Researcher: An arginine in a loop of the target, a viral ParE-like toxin domain-containing protein, sits amid several side chains of this nanobody.

Target: MKKQVQLINGNFMRLHYKPQKKIIEKATKVANDFVSGTVRPRKLSNGLFQVLDISRTERIVIDKEKQIHLMSHEKYNDFVNQR

Starting nanobody: QVQLQESGGGLVQAGGSLRLSCAVSGSISNILFVDWYRQAPGKQRELVASLSRYDVEDYADSVKGRFTITRDNAKNTVYLQMNSLKPEDTAVYYCHARRIVDWGTGETAHYWGQGTQVTVSS

Folding the sequences together gives this model.
Amino acid sequence: MKKQVQLINGNFMRLHYKPQKKIIEKATKVANDFVSGTVRPRKLSNGLFQVLDISRTERIVIDKEKQIHLMSHEKYNDFVNQR
Amino acid sequence: QVQLQESGGGLVQAGGSLRLSCAVSGSISNILFVDWYRQAPGKQRELVASLSRYDVEDYADSVKGRFTITRDNAKNTVYLQMNSLKPEDTAVYYCHARRIVDWGTGETAHYWGQGTQVTVSS
């Protein structure tokens, strides 16, 4: 199973689950748009994460080190609620 | 503010089809999702279909393969095409939108239409 997807400009998106093909294709495009500065993520109220809502259950999370992650809602809840 | 106006409800026989429309107006550039919910008498309101700002579709298991959510950006309208309708699809259908109101905190607001009745007779 592929654990990450190559993005533009030497960036990668880490996969935290096995997404359906339609989700990974869309998320890769949105992540590349983020890297290029053409989409704006929303911040979480804690200030530590930025989020791009791909669907109701799948999200791109950008952490405080600017690492890019694709998560399902279960992994997202676990990830953003950790200190 | 966002305003939502549903249309297209009515009476239809089981096995039939109906298309609901949700006209979206106001501050539409910050919308994250436009969704369809339904509420049958005596039941909780439930999500039926959702369309993200990136055009990713989500469906309740009970409607997968029968319902399709789409968008016409020129008309700022979201549609719910309902095929192979069953009596258990009888409900008031509500358009719902979730919008970012504060980009710095990520605060969102929810907006609801007035609803449109769908009745499926056997």
């Amino acid at each position: 199973m592929k654990k990450q997807v190559q993005l533009i400009n030497g960036n990668f998106m880490r996969l935290h689950y096995k997404p359906q093909k339609k989700i990974i294709e869309k998320a890769t495009k949105v992540a590349n748009d983020f890297v290029s500065g053409t989409v704006r993520p929303r911040k979480l109220s804690n200030g530590l994460f930025q989020v791009l809502d791909i669907s109701r259950t799948e999200r791109i999370v950008i952490d405080k080190e600017k690492q890019i992650h694709l998560m399902s809602h279960e992994k997202y809840n676990d990830f953003v609620n950790q200190r | 503010q966002v305003q939502l106006q549903e249309s297209g409800g009515g009476l239809v026989q089981a096995g039939g089809s109906l298309r609901l429309s949700c006209a979206v107006s106001g501050s539409i550039s910050n919308i994250l999702f436009v969704d369809w919910y339904r509420q049958a008498p005596g039941k909780q309101r439930e999500l039926v279909a959702s369309l993200s700002r990136y055009d990713v579709e989500d469906y309740a298991d009970s409607v997968k393969g029968r319902f399709t959510i789409t968008r016409d950006n020129a008309k700022n309208t979201v549609y719910l095409q309902m095929n192979s309708l069953k009596p258990e699809d009888t409900a008031v259908y509500y358009c719902h939108a979730r919008r970012i109101v504060d980009w710095g905190t990520g605060e969102t607001a929810h907006y609801w239409g007035q609803g449109t009745q769908v009745t499926v007779s056997s």

Modeller: That is target Arg56, numbering each chain sequentially rather than by an antibody scheme. Binder Phe33, Leu47 and Ser50 surround it, and Asp35 forms a salt bridge. Nearby, CDR2 reaches the target's helix at Lys26, while CDR3 follows its Arg40 to Ser45 loop. All structures and outcomes here are computed, with no experimental confirmation.

Researcher: Should I expect Ser52 to Lys with Tyr54 to Asn to boost binding?

Modeller: No, expect a steep decline, with no reliable pose. In CDR2, Ser52 hydrogen-bonds to the target's Ile54 backbone, and Tyr54 rests against its Lys26, Val30, Asp53 and Ile54. Asparagine offers less surface and lysine adds positive charge near a basic site, so either could be responsible.

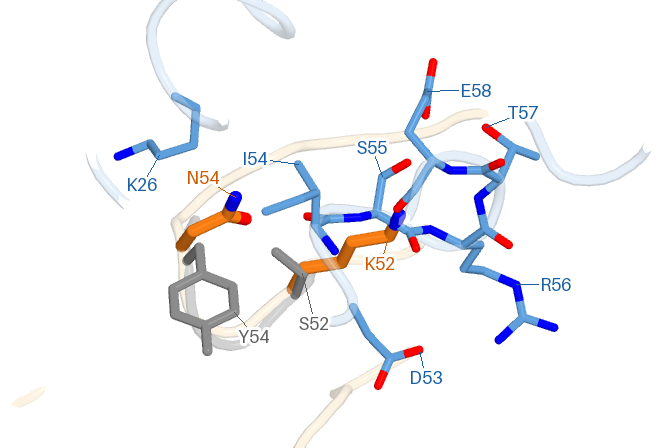
Tyr54 to Asn and Ser52 to Lys on the earlier pose near target Lys26, Ile54 and Arg56, with old side chains gray, new ones orange and target residues blue. The close-ups each come from a single predicted structure, whose polar contacts are dashed; the text counts only contacts that most of the models share.

Researcher: Is complex formation favoured or disfavoured by Asp35 to Gln with Glu57 to Asp?

Modeller: Favoured, in the prediction, so both are kept. Glu57 only grazes target Lys22, whereas the shorter Asp57 makes a salt bridge and a backbone hydrogen bond with it. Gln35 in CDR1 gives up the salt bridge to target Arg56, but binder Asp58 takes it over. That may explain the gain, though neither mutation appears alone.

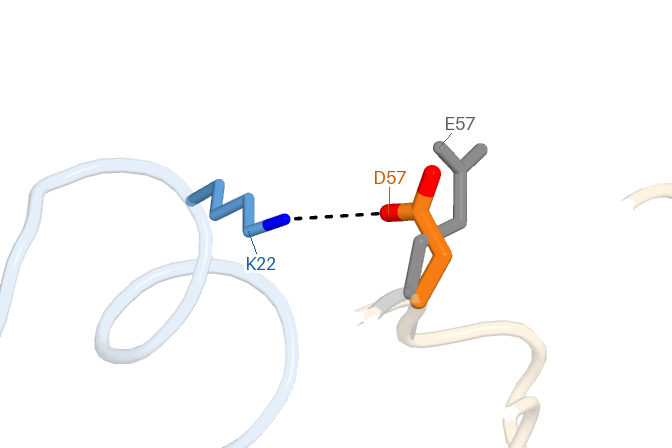
Glu57 to Asp beside target Lys22.

Researcher: What is your verdict on Leu32 to Trp, Phe33 to Leu and Tyr54 to Phe?

Modeller: A major predicted hindrance, leaving the placement uncertain. Leu32 is marginal to the interface, but Phe33 covers target Asp53, Ser55 and Arg56. The variant removes that ring and Tyr54's hydroxyl while adding bulk at 32, and I cannot separate those effects.

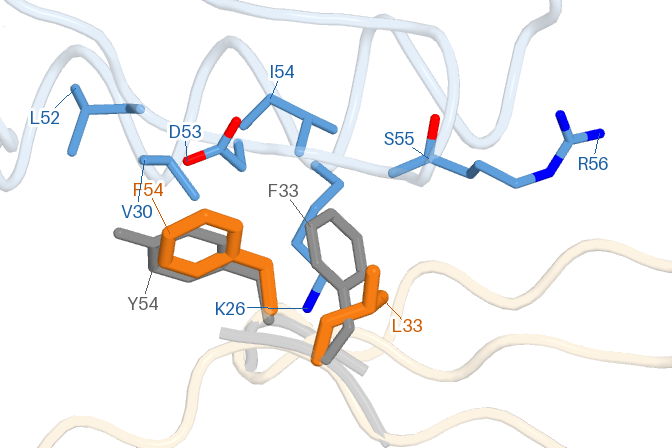
Tyr54 to Phe and Phe33 to Leu on the earlier pose, near target Lys26, Asp53 and Arg56.

Researcher: True or false: Leu32 to Gln, Ser50 to Trp and Tyr54 to Ile would favour binding over the best design so far.

Modeller: False; they are predicted to disfavour it strongly, and no dependable complex emerges. Little Ser50 lies against target Arg56, where tryptophan may not fit. Branched isoleucine may also be a poor substitute for Tyr54's flat ring.

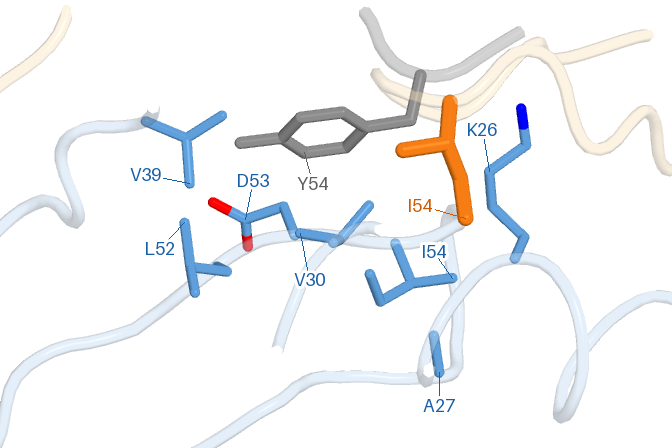
Tyr54 to Ile on the earlier pose, among target Lys26, Val30 and Ile54.

Researcher: Were the binder to carry Leu32 to Val, Gly104 to Gln and Thr105 to Ser, how would it fare?

Modeller: Likely worse than the best design so far. All three positions touch the target only lightly, before and after. Elsewhere, binder Asp58 loses its salt bridge to target Arg56, and Trp103 loses a backbone hydrogen bond with target Lys43. Replacing the flexible glycine might shift CDR3.

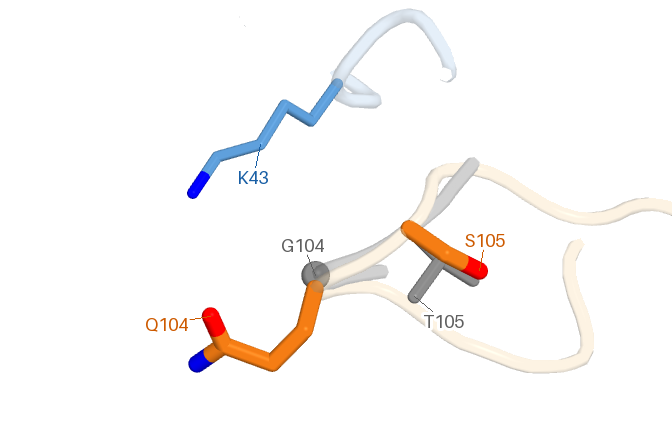
Thr105 to Ser and Gly104 to Gln near target Lys43.

Researcher: Should I expect a boost from Ser50 to Arg, Tyr54 to Asn and Gly106 to Ala?

Modeller: No, expect a large drop and no trustworthy pose. Arg50 would put positive charge against target Arg56, and Asn54 again removes the ring. Gly106 pairs backbone to backbone with target Lys43, an arrangement that even a methyl group might disturb.

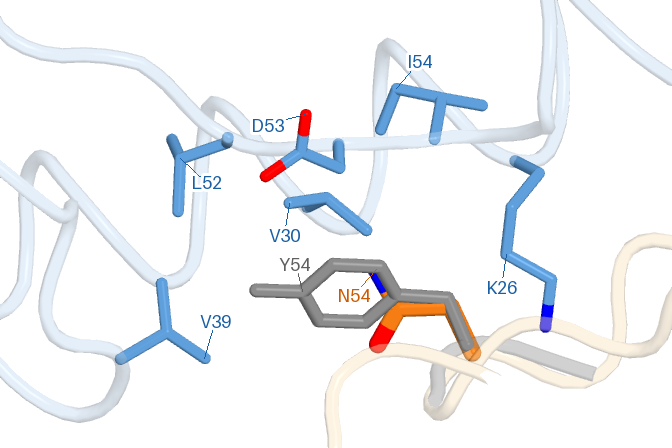
Tyr54 to Asn on the earlier pose, near target Lys26, Val30 and Ile54.

Researcher: Do Tyr54 to His, Asp57 to Tyr and Gly106 to Leu favour the complex or disfavour it?

Modeller: It is heavily disfavoured in the prediction, with the binding mode unresolved. Tyr57 cannot keep aspartate's salt bridge to target Lys22, histidine is smaller than Tyr54, and leucine may crowd the backbone pairing at target Lys43.

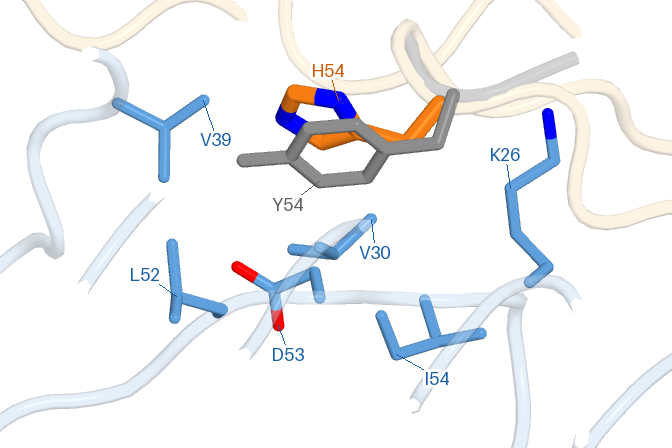
Tyr54 to His on the earlier pose, near target Lys26, Val30 and Ile54.

Researcher: Are Leu32 to Val, Ser52 to Gly and Thr105 to Asp a help, a hindrance or neither?

Modeller: A severe hindrance, as modelled, with no credible placement even though Tyr54 remains. Glycine removes the Ser52 hydroxyl, the likely partner for the target's Ile54 backbone. Asp105 adds charge where threonine skims target Lys43 to Ser45, so that is also a suspect.

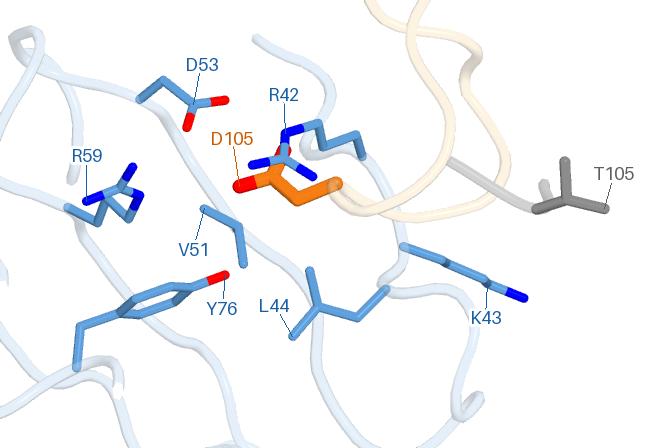
Thr105 to Asp on the earlier pose, near target Arg42, Lys43 and Leu44.

Researcher: True or false: Ile100 to Leu, Asp102 to Ser and Gly104 to Asp would favour binding.

Modeller: True, as predicted, and this becomes the best design so far. Asp104 forms a salt bridge with target Lys43, which glycine only brushes. Leu100 keeps isoleucine's contact with target Arg42, and position 102 stays off the interface. The new bridge plausibly helps, although binder Asp58 loses its own to target Arg56 and sits near the like-charged target Glu58.

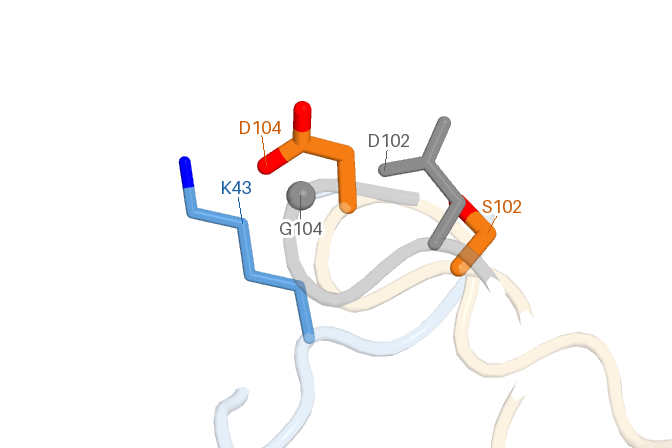
Gly104 to Asp and Asp102 to Ser, with target Lys43.

Researcher: How would the binder fare with Tyr54 to Lys, Trp103 to Met and Asp104 to Glu?

Modeller: Likely far worse, without a convincing pose. Trp103 spreads across target Arg40, Pro41 and Arg42, a surface methionine probably covers less well. Lys54 brings positive charge toward target Lys26, and Glu104 keeps its charge but lengthens the reach to target Lys43.

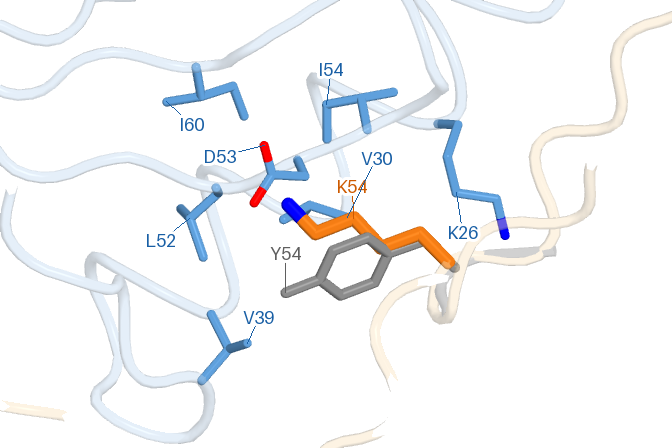
Tyr54 to Lys on the earlier pose, near target Lys26, Val30 and Val39.

Researcher: Should I expect Val56 to Phe, Asp58 to Glu and Val101 to Leu to improve binding?

Modeller: No, expect a decline. Phe56 gains contact with target Lys22 and Ile23 but leaves Ile54, and binder Tyr54 stops leaning on target Lys26. Glu58 lies along target Ser55 and Arg56, still close to the target's own Glu58. Position 101 makes no lasting contact either way.

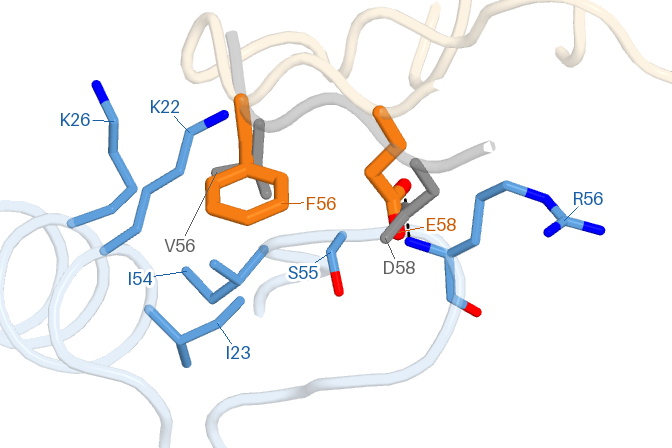
Val56 to Phe and Asp58 to Glu near target Lys22, Ile23, Lys26 and Arg56.

Researcher: Is the complex favoured or disfavoured by Val56 to Phe with Arg98 to Glu?

Modeller: Strongly disfavoured in the prediction, and the pose is unreliable. Phe56 can be accommodated, as we just saw, which casts suspicion on Glu98. Arg98 has no stable target contact, so contacts do not explain this; it may support the shape of CDR3.

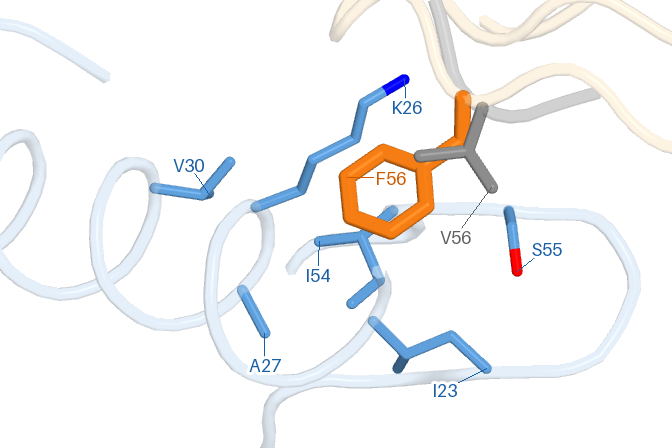
Val56 to Phe near target Ile23, Lys26 and Ile54.

Researcher: Your verdict on Leu32 to Gln, Val56 to Trp and Leu100 to Asp?

Modeller: A large predicted hindrance, with no clear binding mode. Tryptophan may overfill Val56's place by target Lys26, Ile54 and Ser55. Asp100 could attract target Arg42, but sacrifices the nonpolar surface that leucine lays against it.

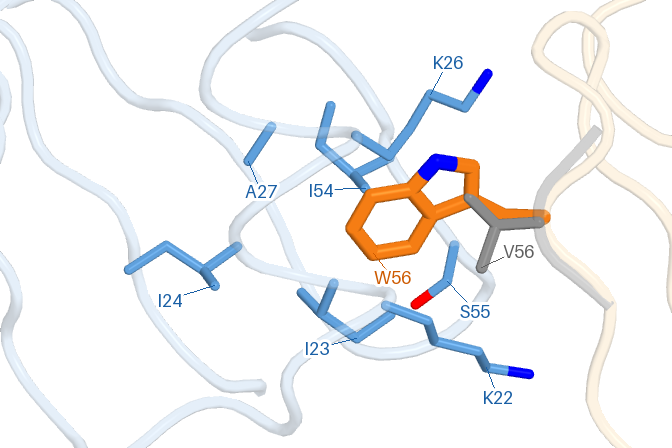
Val56 to Trp on the earlier pose, near target Ile23, Lys26 and Ile54.

Researcher: True or false: Val56 to Phe with Asp58 to Glu would favour binding.

Modeller: False; the pair is predicted to disfavour it, so Leu101 is not needed for the earlier decline. Phe56 again reaches target Lys22 and Ile23, Tyr54 again loses its snug fit against target Lys26, and the two Glu58 residues remain close. Broader contact alone does not ensure a gain.

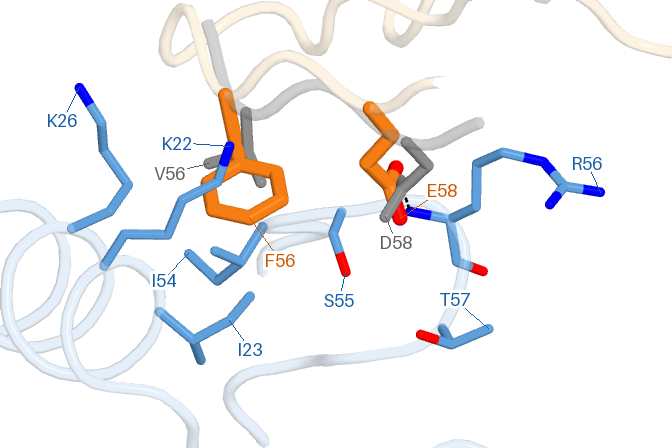
Val56 to Phe and Asp58 to Glu near target Lys22, Lys26, Ser55 and Arg56.

Researcher: Were the binder to carry Val56 to Phe, Asp58 to Glu and Arg99 to Ala, how would it fare?

Modeller: Likely better than the best design so far, and all three are kept. Only Ala99 differs from the previous variant, so it makes the difference in this background, although neither arginine nor alanine there holds onto the target. Phe56 and Glu58 fit much as before, but the close approach to target Glu58 disappears. Less positive charge facing a basic target, or a subtle loop shift, could be the reason.

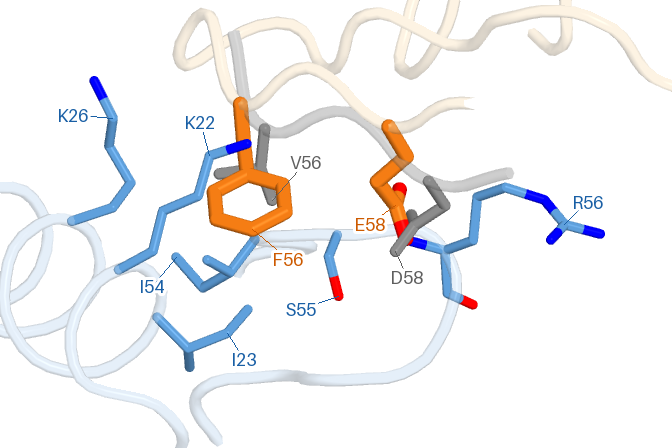
Val56 to Phe and Asp58 to Glu beside target Ile23, Lys26, Ser55 and Arg56.

Researcher: Should I expect a boost from Ser52 to Leu, Phe56 to Asp and Leu100 to Tyr?

Modeller: No, expect a sharp fall, with no dependable pose. Leu52 has no hydroxyl for the target's Ile54 backbone, Asp56 puts a charge where the ring meets target Ile23, and Tyr100 adds bulk at target Arg42. Any of these could contribute.

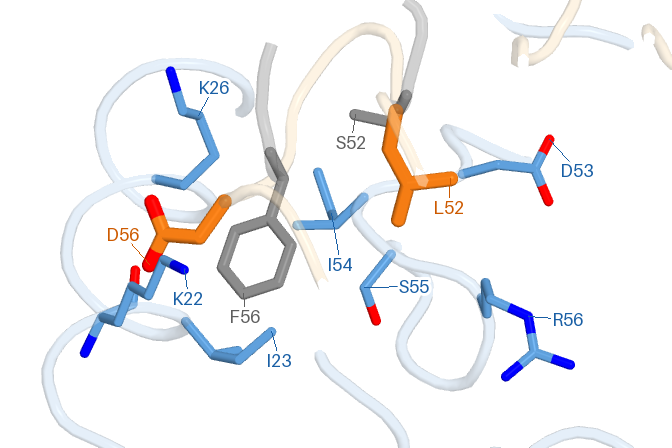
Phe56 to Asp and Ser52 to Leu on the earlier pose, near target Ile23, Lys26 and Ile54.

Researcher: Which design comes out best overall?

Modeller: The one with Gln35, Phe56, Asp57, Glu58, Ala99, Leu100, Ser102 and Asp104. It has a confidently modelled interface and is predicted to bind far better than the start.

Final nanobody: QVQLQESGGGLVQAGGSLRLSCAVSGSISNILFVQWYRQAPGKQRELVASLSRYDFDEYADSVKGRFTITRDNAKNTVYLQMNSLKPEDTAVYYCHARALVSWDTGETAHYWGQGTQVTVSS

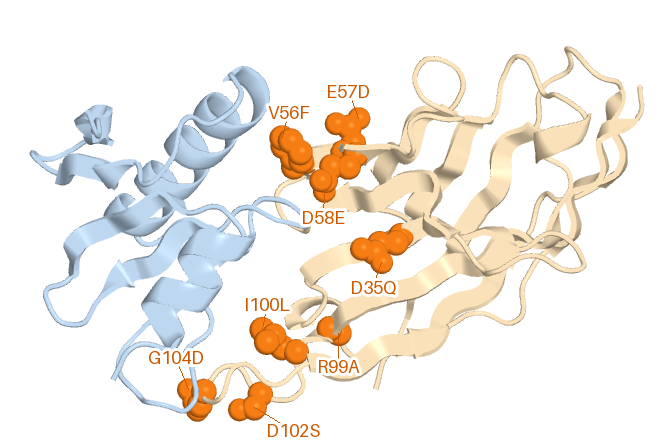
The whole final complex, with the target pale blue, the binder pale orange and side chains that differ from the start as orange spheres.

Researcher: What does this target want from a binder?

Modeller: The predictions favour aromatic rings on its exposed surfaces: Phe33 by target Arg56, Tyr54 by Val30 and Ile54, and Trp103 across Arg40 to Arg42. They favour small residues at binder positions 50, 52 and 106, a hydroxyl at 52, and aliphatic contact at 100, while CDR3 pairs its backbone with target Lys43 and Ser45.

Well-placed acids suit this basic site, notably Asp57 at target Lys22. Asp104 also arrives with a predicted gain, though its salt bridge is absent from the final model. Phe56 and Glu58 come out ahead only alongside Ala99.

The predictions argue against adding positive charge, crowding the small positions, or replacing Tyr54 or Arg98, though each warning rests on variants carrying several mutations at once.